Nanobody design against a DUF6455 family protein from Shimia

The helical site on this DUF6455 family protein from Shimia posed a problem of mixed chemistry. Aromatic and aliphatic side chains lay beside acids and arginines, so a nanobody had to cover greasy surface without stranding charged groups away from water. All structures and effects on binding described here were a model's predictions, not measurements.

Target: MKFFKKIDAHGDLVEQMSDKVGVKWRKLLSDRPELAGKYRGAVMTCTHCRSVKDCKGWLAEHESAAEAPDYCLNRALLGKLAEC

Starting nanobody: EVQLQASGGGLVQAGGSLRLSCAASGSIFLRYSVAWYRQSPGKERELVAKSIAFFTEDADSVKGRFTISNDAAKNTVDLQMNSLKPEDTAVYYCNAVRSFRGSPSDKGENVWGQGTQVTVSS

Residues are numbered sequentially along each chain, not by an antibody scheme. At the start, binder I52 and F55 in CDR2 lay against the target's F4 and I7 region, with binder F54 beside target A36, Y39 and R40. In CDR1, L30 touched target W25, R26, L29 and Y39. Binder R31 and R101 paired with target E15 and D12, respectively. Each mutant was made from, and compared with, the best design so far, called the working design.

Mutant 1. S33K, in CDR1, was expected to give a stronger binder and was kept. Neither serine nor lysine made steady contact with the target, so the contacts did not explain the gain.

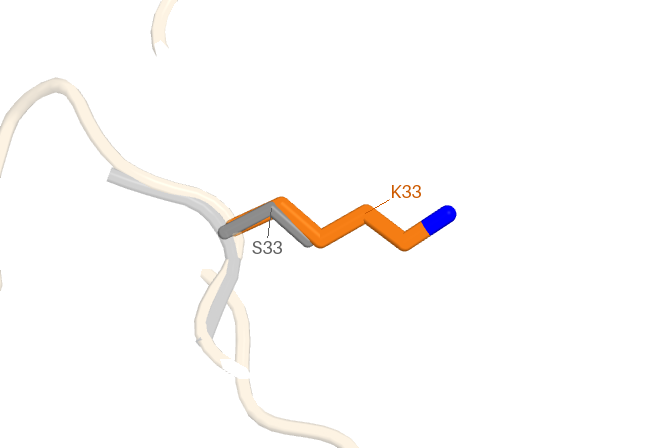
S33K, with no target residue near enough to draw; close-ups show the old side chain in gray, the new in orange and target residues in blue. Throughout, dashed lines are the polar contacts of just the one model drawn; the text follows the consensus of the predictions, so the two can differ.

Mutant 2. With S27N in CDR1 and I52V in CDR2, the nanobody was expected to bind more strongly, and both substitutions were carried forward. N27 only grazed target R26, where serine had rested, while valine preserved isoleucine's contacts with target F4, I7 and D8. This comparison could not apportion the credit.

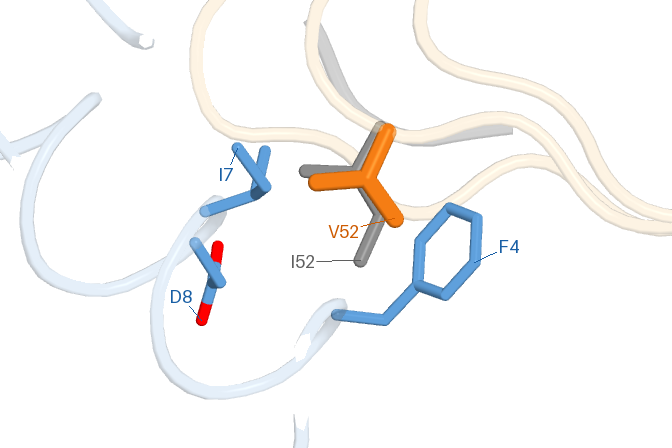
I52V beside target F4, I7 and D8.

Mutant 3. F54V and F55Y together, both in CDR2, were expected to make a far weaker binder. F54 had covered target L29, A36, Y39 and R40, while F55 had sat among target F3, F4, I7, R40, V43 and M44. The mutant could not be placed with confidence, and neither substitution could be blamed individually.

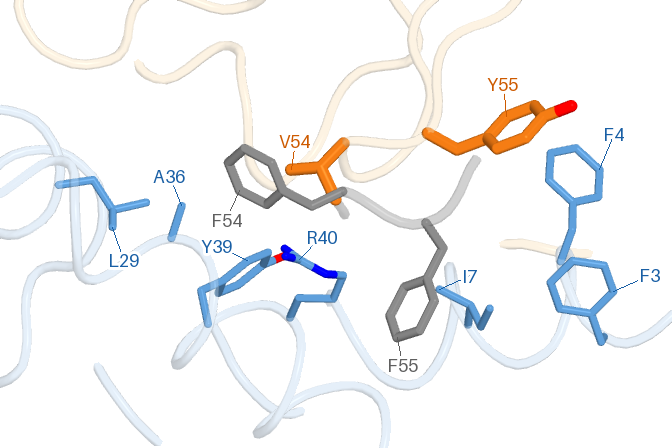
F54V and F55Y with target F3, F4, I7, L29, A36, Y39 and R40.

Mutant 4. A much weaker binder was expected from L30Q in CDR1. Glutamine made a backbone hydrogen bond with target Y39 but gave up leucine's contacts with target W25 and L29, and binder R31 and R101 lost hold of target D12. A polar amide was probably a poor substitute on this greasy patch.

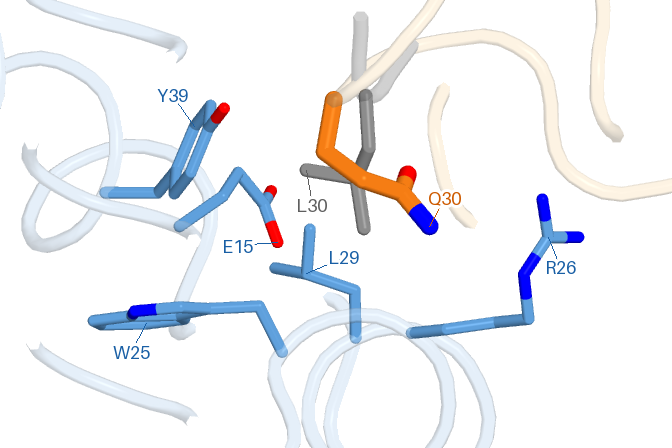
L30Q among target E15, W25, R26, L29 and Y39.

Mutant 5. The reversion V52I was expected to be a weaker binder. Isoleucine touched the same target residues, F4, I7 and D8, but binder R31 lost its salt bridge to target D12. With N27 held constant, this isolated an advantage for valine over isoleucine, perhaps because the extra carbon fitted awkwardly.

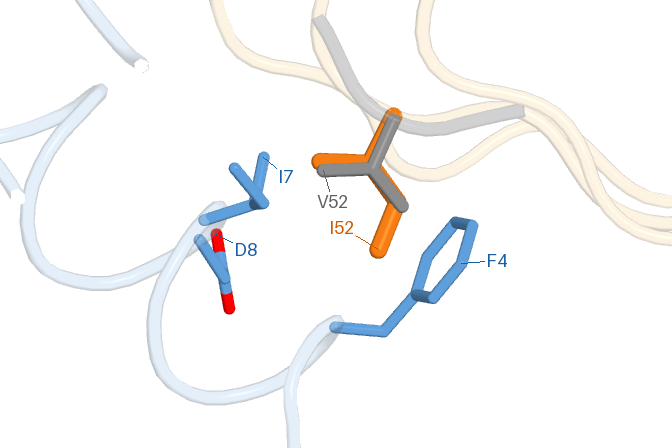
V52I against target F4, I7 and D8.

Mutant 6. Combining L30R with V52I produced what was expected to be a far weaker binder. R30 gained a salt bridge to target E15 but left target L29, while I52 kept valine's partners. Binder F54 lost its backbone hydrogen bond to target R40, and R31 and R101 let go of target D12, which binder F100 now touched. Since V52I alone had cost less, the arginine probably added to the damage.

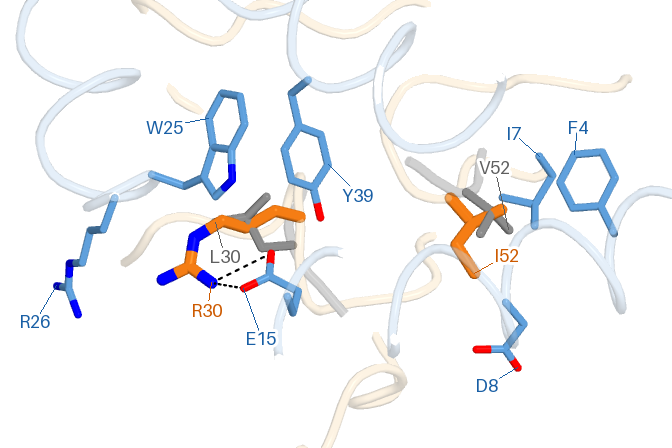
L30R and V52I with target F4, I7, D8, E15, W25, R26 and Y39.

Mutant 7. F54W was expected to be a much weaker binder. No reliable complex emerged to replace phenylalanine's packing on target L29, A36, Y39 and R40. The larger indole may have been hard to accommodate there.

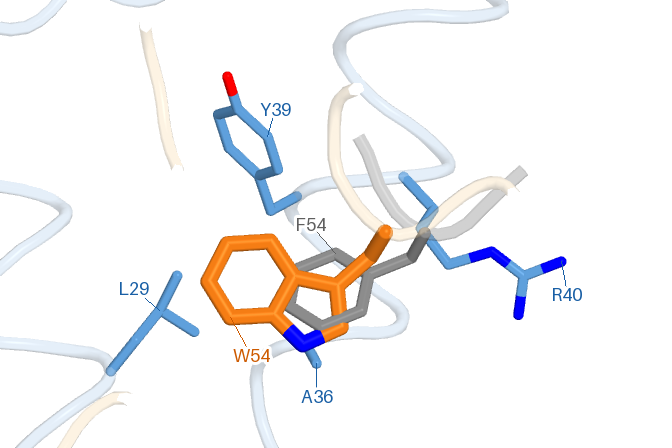
F54W near target L29, A36, Y39 and R40.

Mutant 8. For F54E, too, the expectation was a far weaker binder. An acid might have paired with target R40, but the binding geometry was left uncertain. Putting charge against the nonpolar surfaces of target L29, A36 and Y39 was plausibly costly.

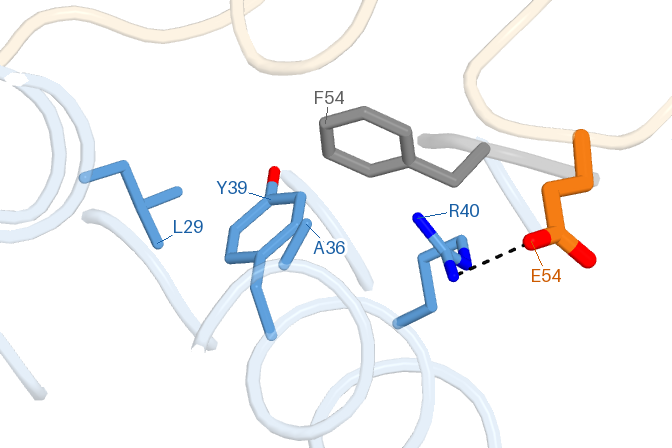
F54E with target L29, A36, Y39 and R40.

Mutant 9. F55L was expected to yield a much weaker binder. Leucine kept the hydrophobic character, yet the model found no dependable placement. The pocket around target F3, I7, V43 and M44 seemed to need the shape of the phenyl ring as well.

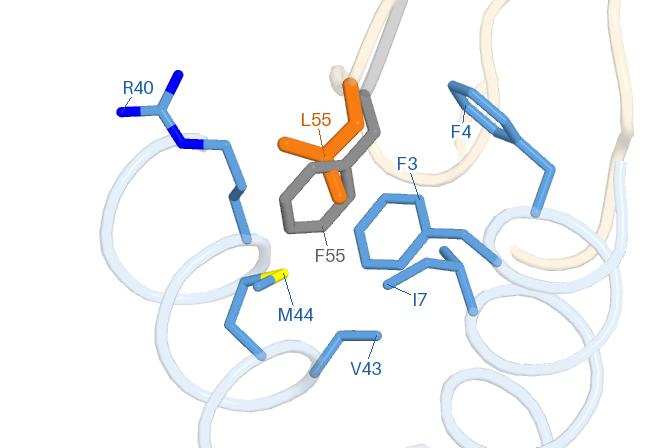
F55L among target F3, F4, I7, R40, V43 and M44.

Mutant 10. F55W was likewise expected to be a far weaker binder. Tryptophan retained most of phenylalanine's partners but missed target V43. The backbone hydrogen bond from binder F54 to target R40 disappeared, as did the salt bridge from binder R31 to target D12, suggesting that the larger ring unseated the loop.

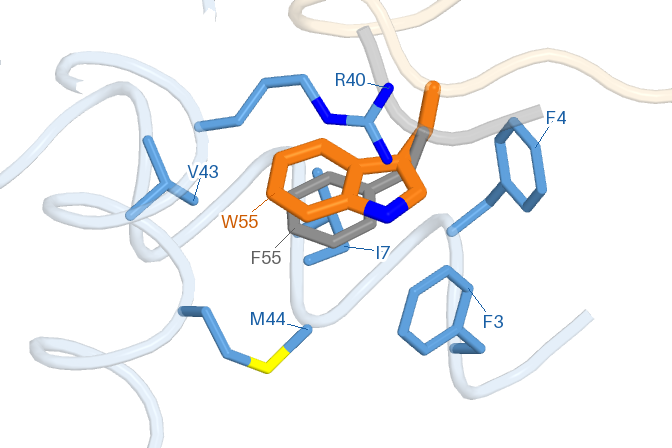
F55W beside target F3, F4, I7, R40, V43 and M44.

Mutant 11. V52R, expected to be a stronger binder, became the working design. Arginine still lay against target F4, I7 and D8, and added salt bridges to target D8, D12 and E15, while binder R31 and R101 relinquished D12. Its unbranched stem apparently preserved the packing while carrying a positive charge to the acidic face of the helix.

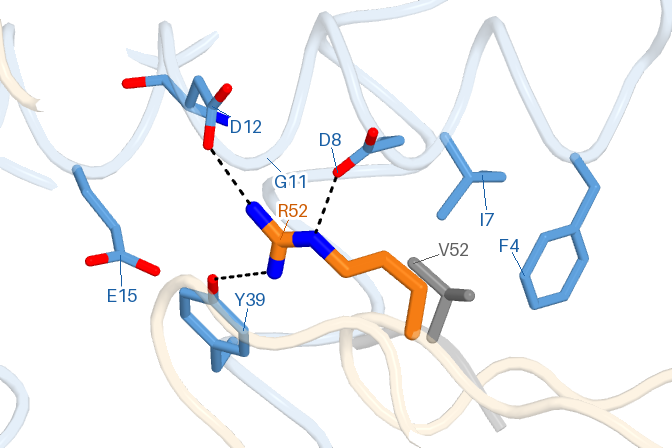
V52R with target F4, I7, D8, G11, D12, E15 and Y39.

Mutant 12. F54G was expected to make a stronger binder and was adopted. Glycine surrendered the ring's packing but kept the backbone hydrogen bond to target R40. Binder F29, in CDR1, now settled against target L29 and Y39, although binder K33 lost a salt bridge it had acquired with target D8. Removing one ring seemingly let another take over the surface.

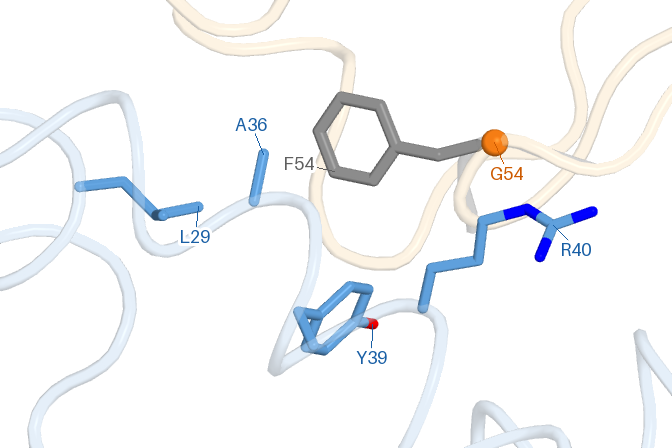
F54G near target L29, A36, Y39 and R40.

Mutant 13. From G54Y came a mutant expected to be a far weaker binder. Tyrosine kept the backbone hydrogen bond and covered target A36, Y39 and R40, but binder F29 lost target L29 and Y39. The two rings appeared to compete for the same area.

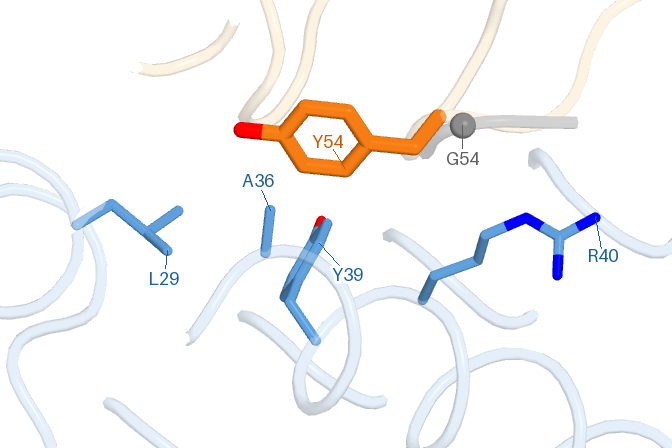
G54Y against target L29, A36, Y39 and R40.

Mutant 14. F55I was expected to be a much weaker binder. Isoleucine touched target F3, I7, R40 and M44, just as phenylalanine had, but binder G54 lost its backbone hydrogen bond to R40. A branched side chain could reach the same neighbors, apparently without seating the loop in the same way.

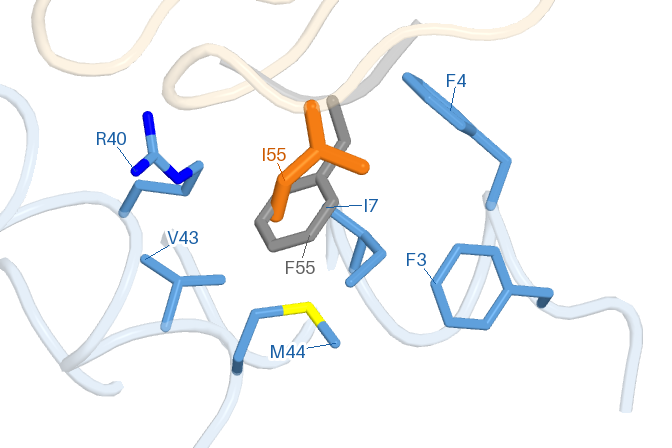
F55I with target F3, F4, I7, R40, V43 and M44.

Mutant 15. K33F was expected to be about as strong a binder as the working design, which kept its lysine. The ring retained contact with target F4 and added target D8, and binder S99 gained a hydrogen bond to D8. Losses between binder R52 and target D12, and binder A53 and target V43, may have offset this.

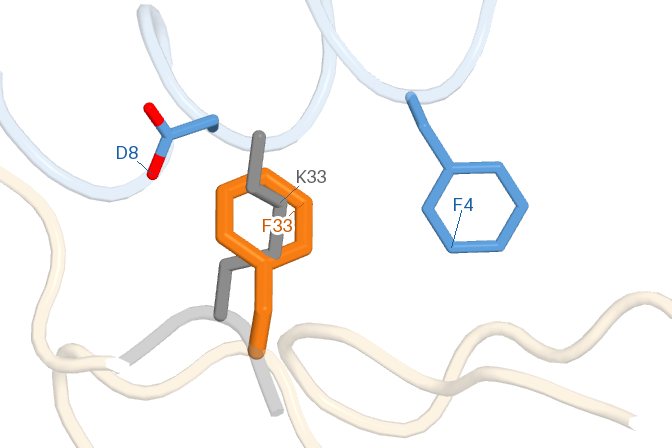
K33F next to target F4 and D8.

Mutant 16. A weaker binder was expected with N27F. Where asparagine had only brushed target R26, phenylalanine leaned on R26 and target L29, and binder S99 gained a hydrogen bond to target D8. These added contacts left the decline unexplained.

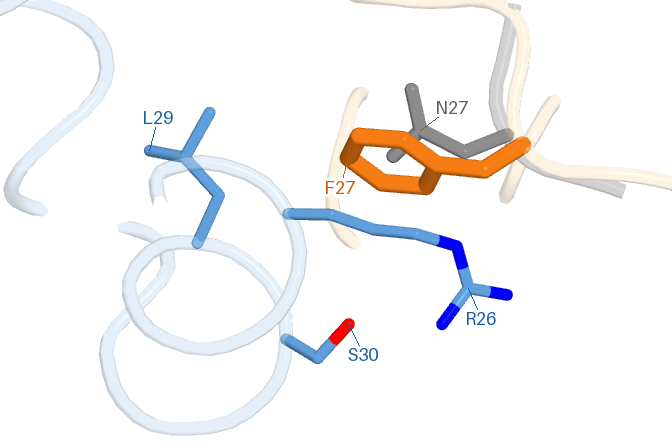
N27F near target R26, L29 and S30.

Mutant 17. A53L, in CDR2, was expected to give a far weaker binder. Leucine kept alanine's contacts with target Y39 and V43, reached target I7 and made a backbone hydrogen bond with target R40. However, binder F29 came off target L29 and Y39, and binder R52 stopped packing on target D8. The added bulk probably displaced these neighbors.

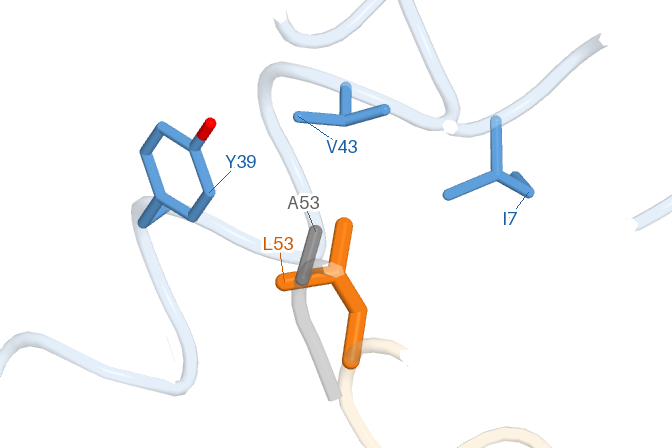
A53L beside target I7, Y39 and V43.

Mutant 18. With G54N, the nanobody was expected to be a weaker binder. Asparagine only skimmed target R40, without glycine's hydrogen bond. CDR1 rearranged: F29 left target L29 and Y39, L30 traded target W25 for A36, and R31 moved onto target W25 and R26. Even a modest side chain seemed to disturb the arrangement that glycine allowed.

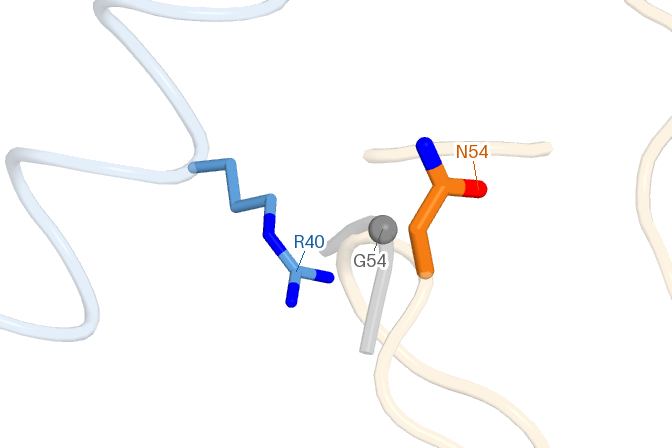
G54N with target R40.

Mutant 19. G102V, in CDR3, was expected to be a stronger binder and was retained. Neither residue touched the target steadily, but binder K33 regained its salt bridge to target D8. Any benefit was presumably indirect, perhaps through restricting the loop's flexibility.

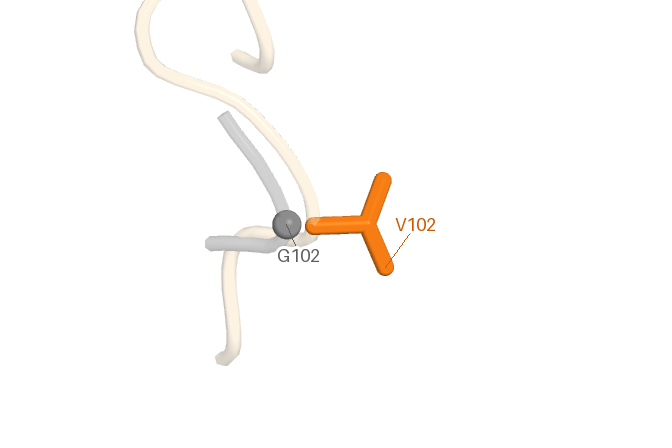
G102V, with no target residue close enough to draw.

Mutant 19 was the best design overall, carrying S27N, S33K, I52R, F54G and G102V relative to the start. Its interface was modelled confidently, and it was expected to be a far stronger binder than the starting nanobody.

Final nanobody: EVQLQASGGGLVQAGGSLRLSCAASGNIFLRYKVAWYRQSPGKERELVAKSRAGFTEDADSVKGRFTISNDAAKNTVDLQMNSLKPEDTAVYYCNAVRSFRVSPSDKGENVWGQGTQVTVSS

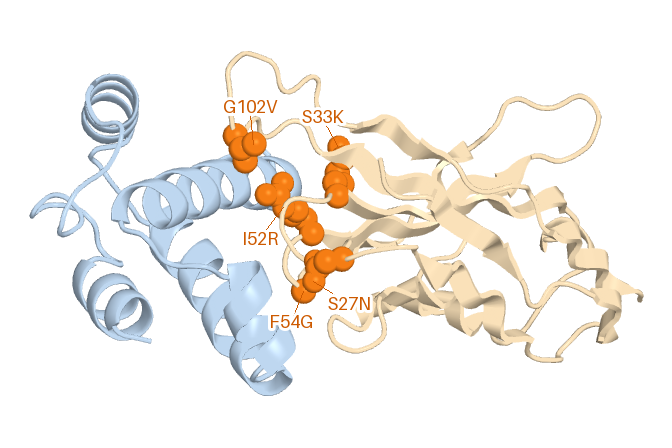
The final complex, with the target in pale blue, the binder in pale orange and side chains that differ from the start as orange spheres.

The predictions favored hydrophobic anchors of particular shapes. Binder position 55 wanted phenylalanine against target F3, I7, R40 and M44, where leucine, isoleucine and tryptophan all fell far short. Binder L30 and F29 covered the patch formed by target W25, L29, A36 and Y39, and small residues, A53 and G54, appeared to leave F29 room to do so.

Along the acidic helix, the predictions favored long, positive side chains: binder R52 for target D8 and D12, and R31 for target E15. Binder K33 also paired with D8, though phenylalanine served about equally there, and valine was preferred to glycine at 102 without touching the target. The changes to avoid were polar or charged residues at 30, added bulk at 53 or at the glycine in 54, an aromatic ring at 27, and departures from phenylalanine at 55.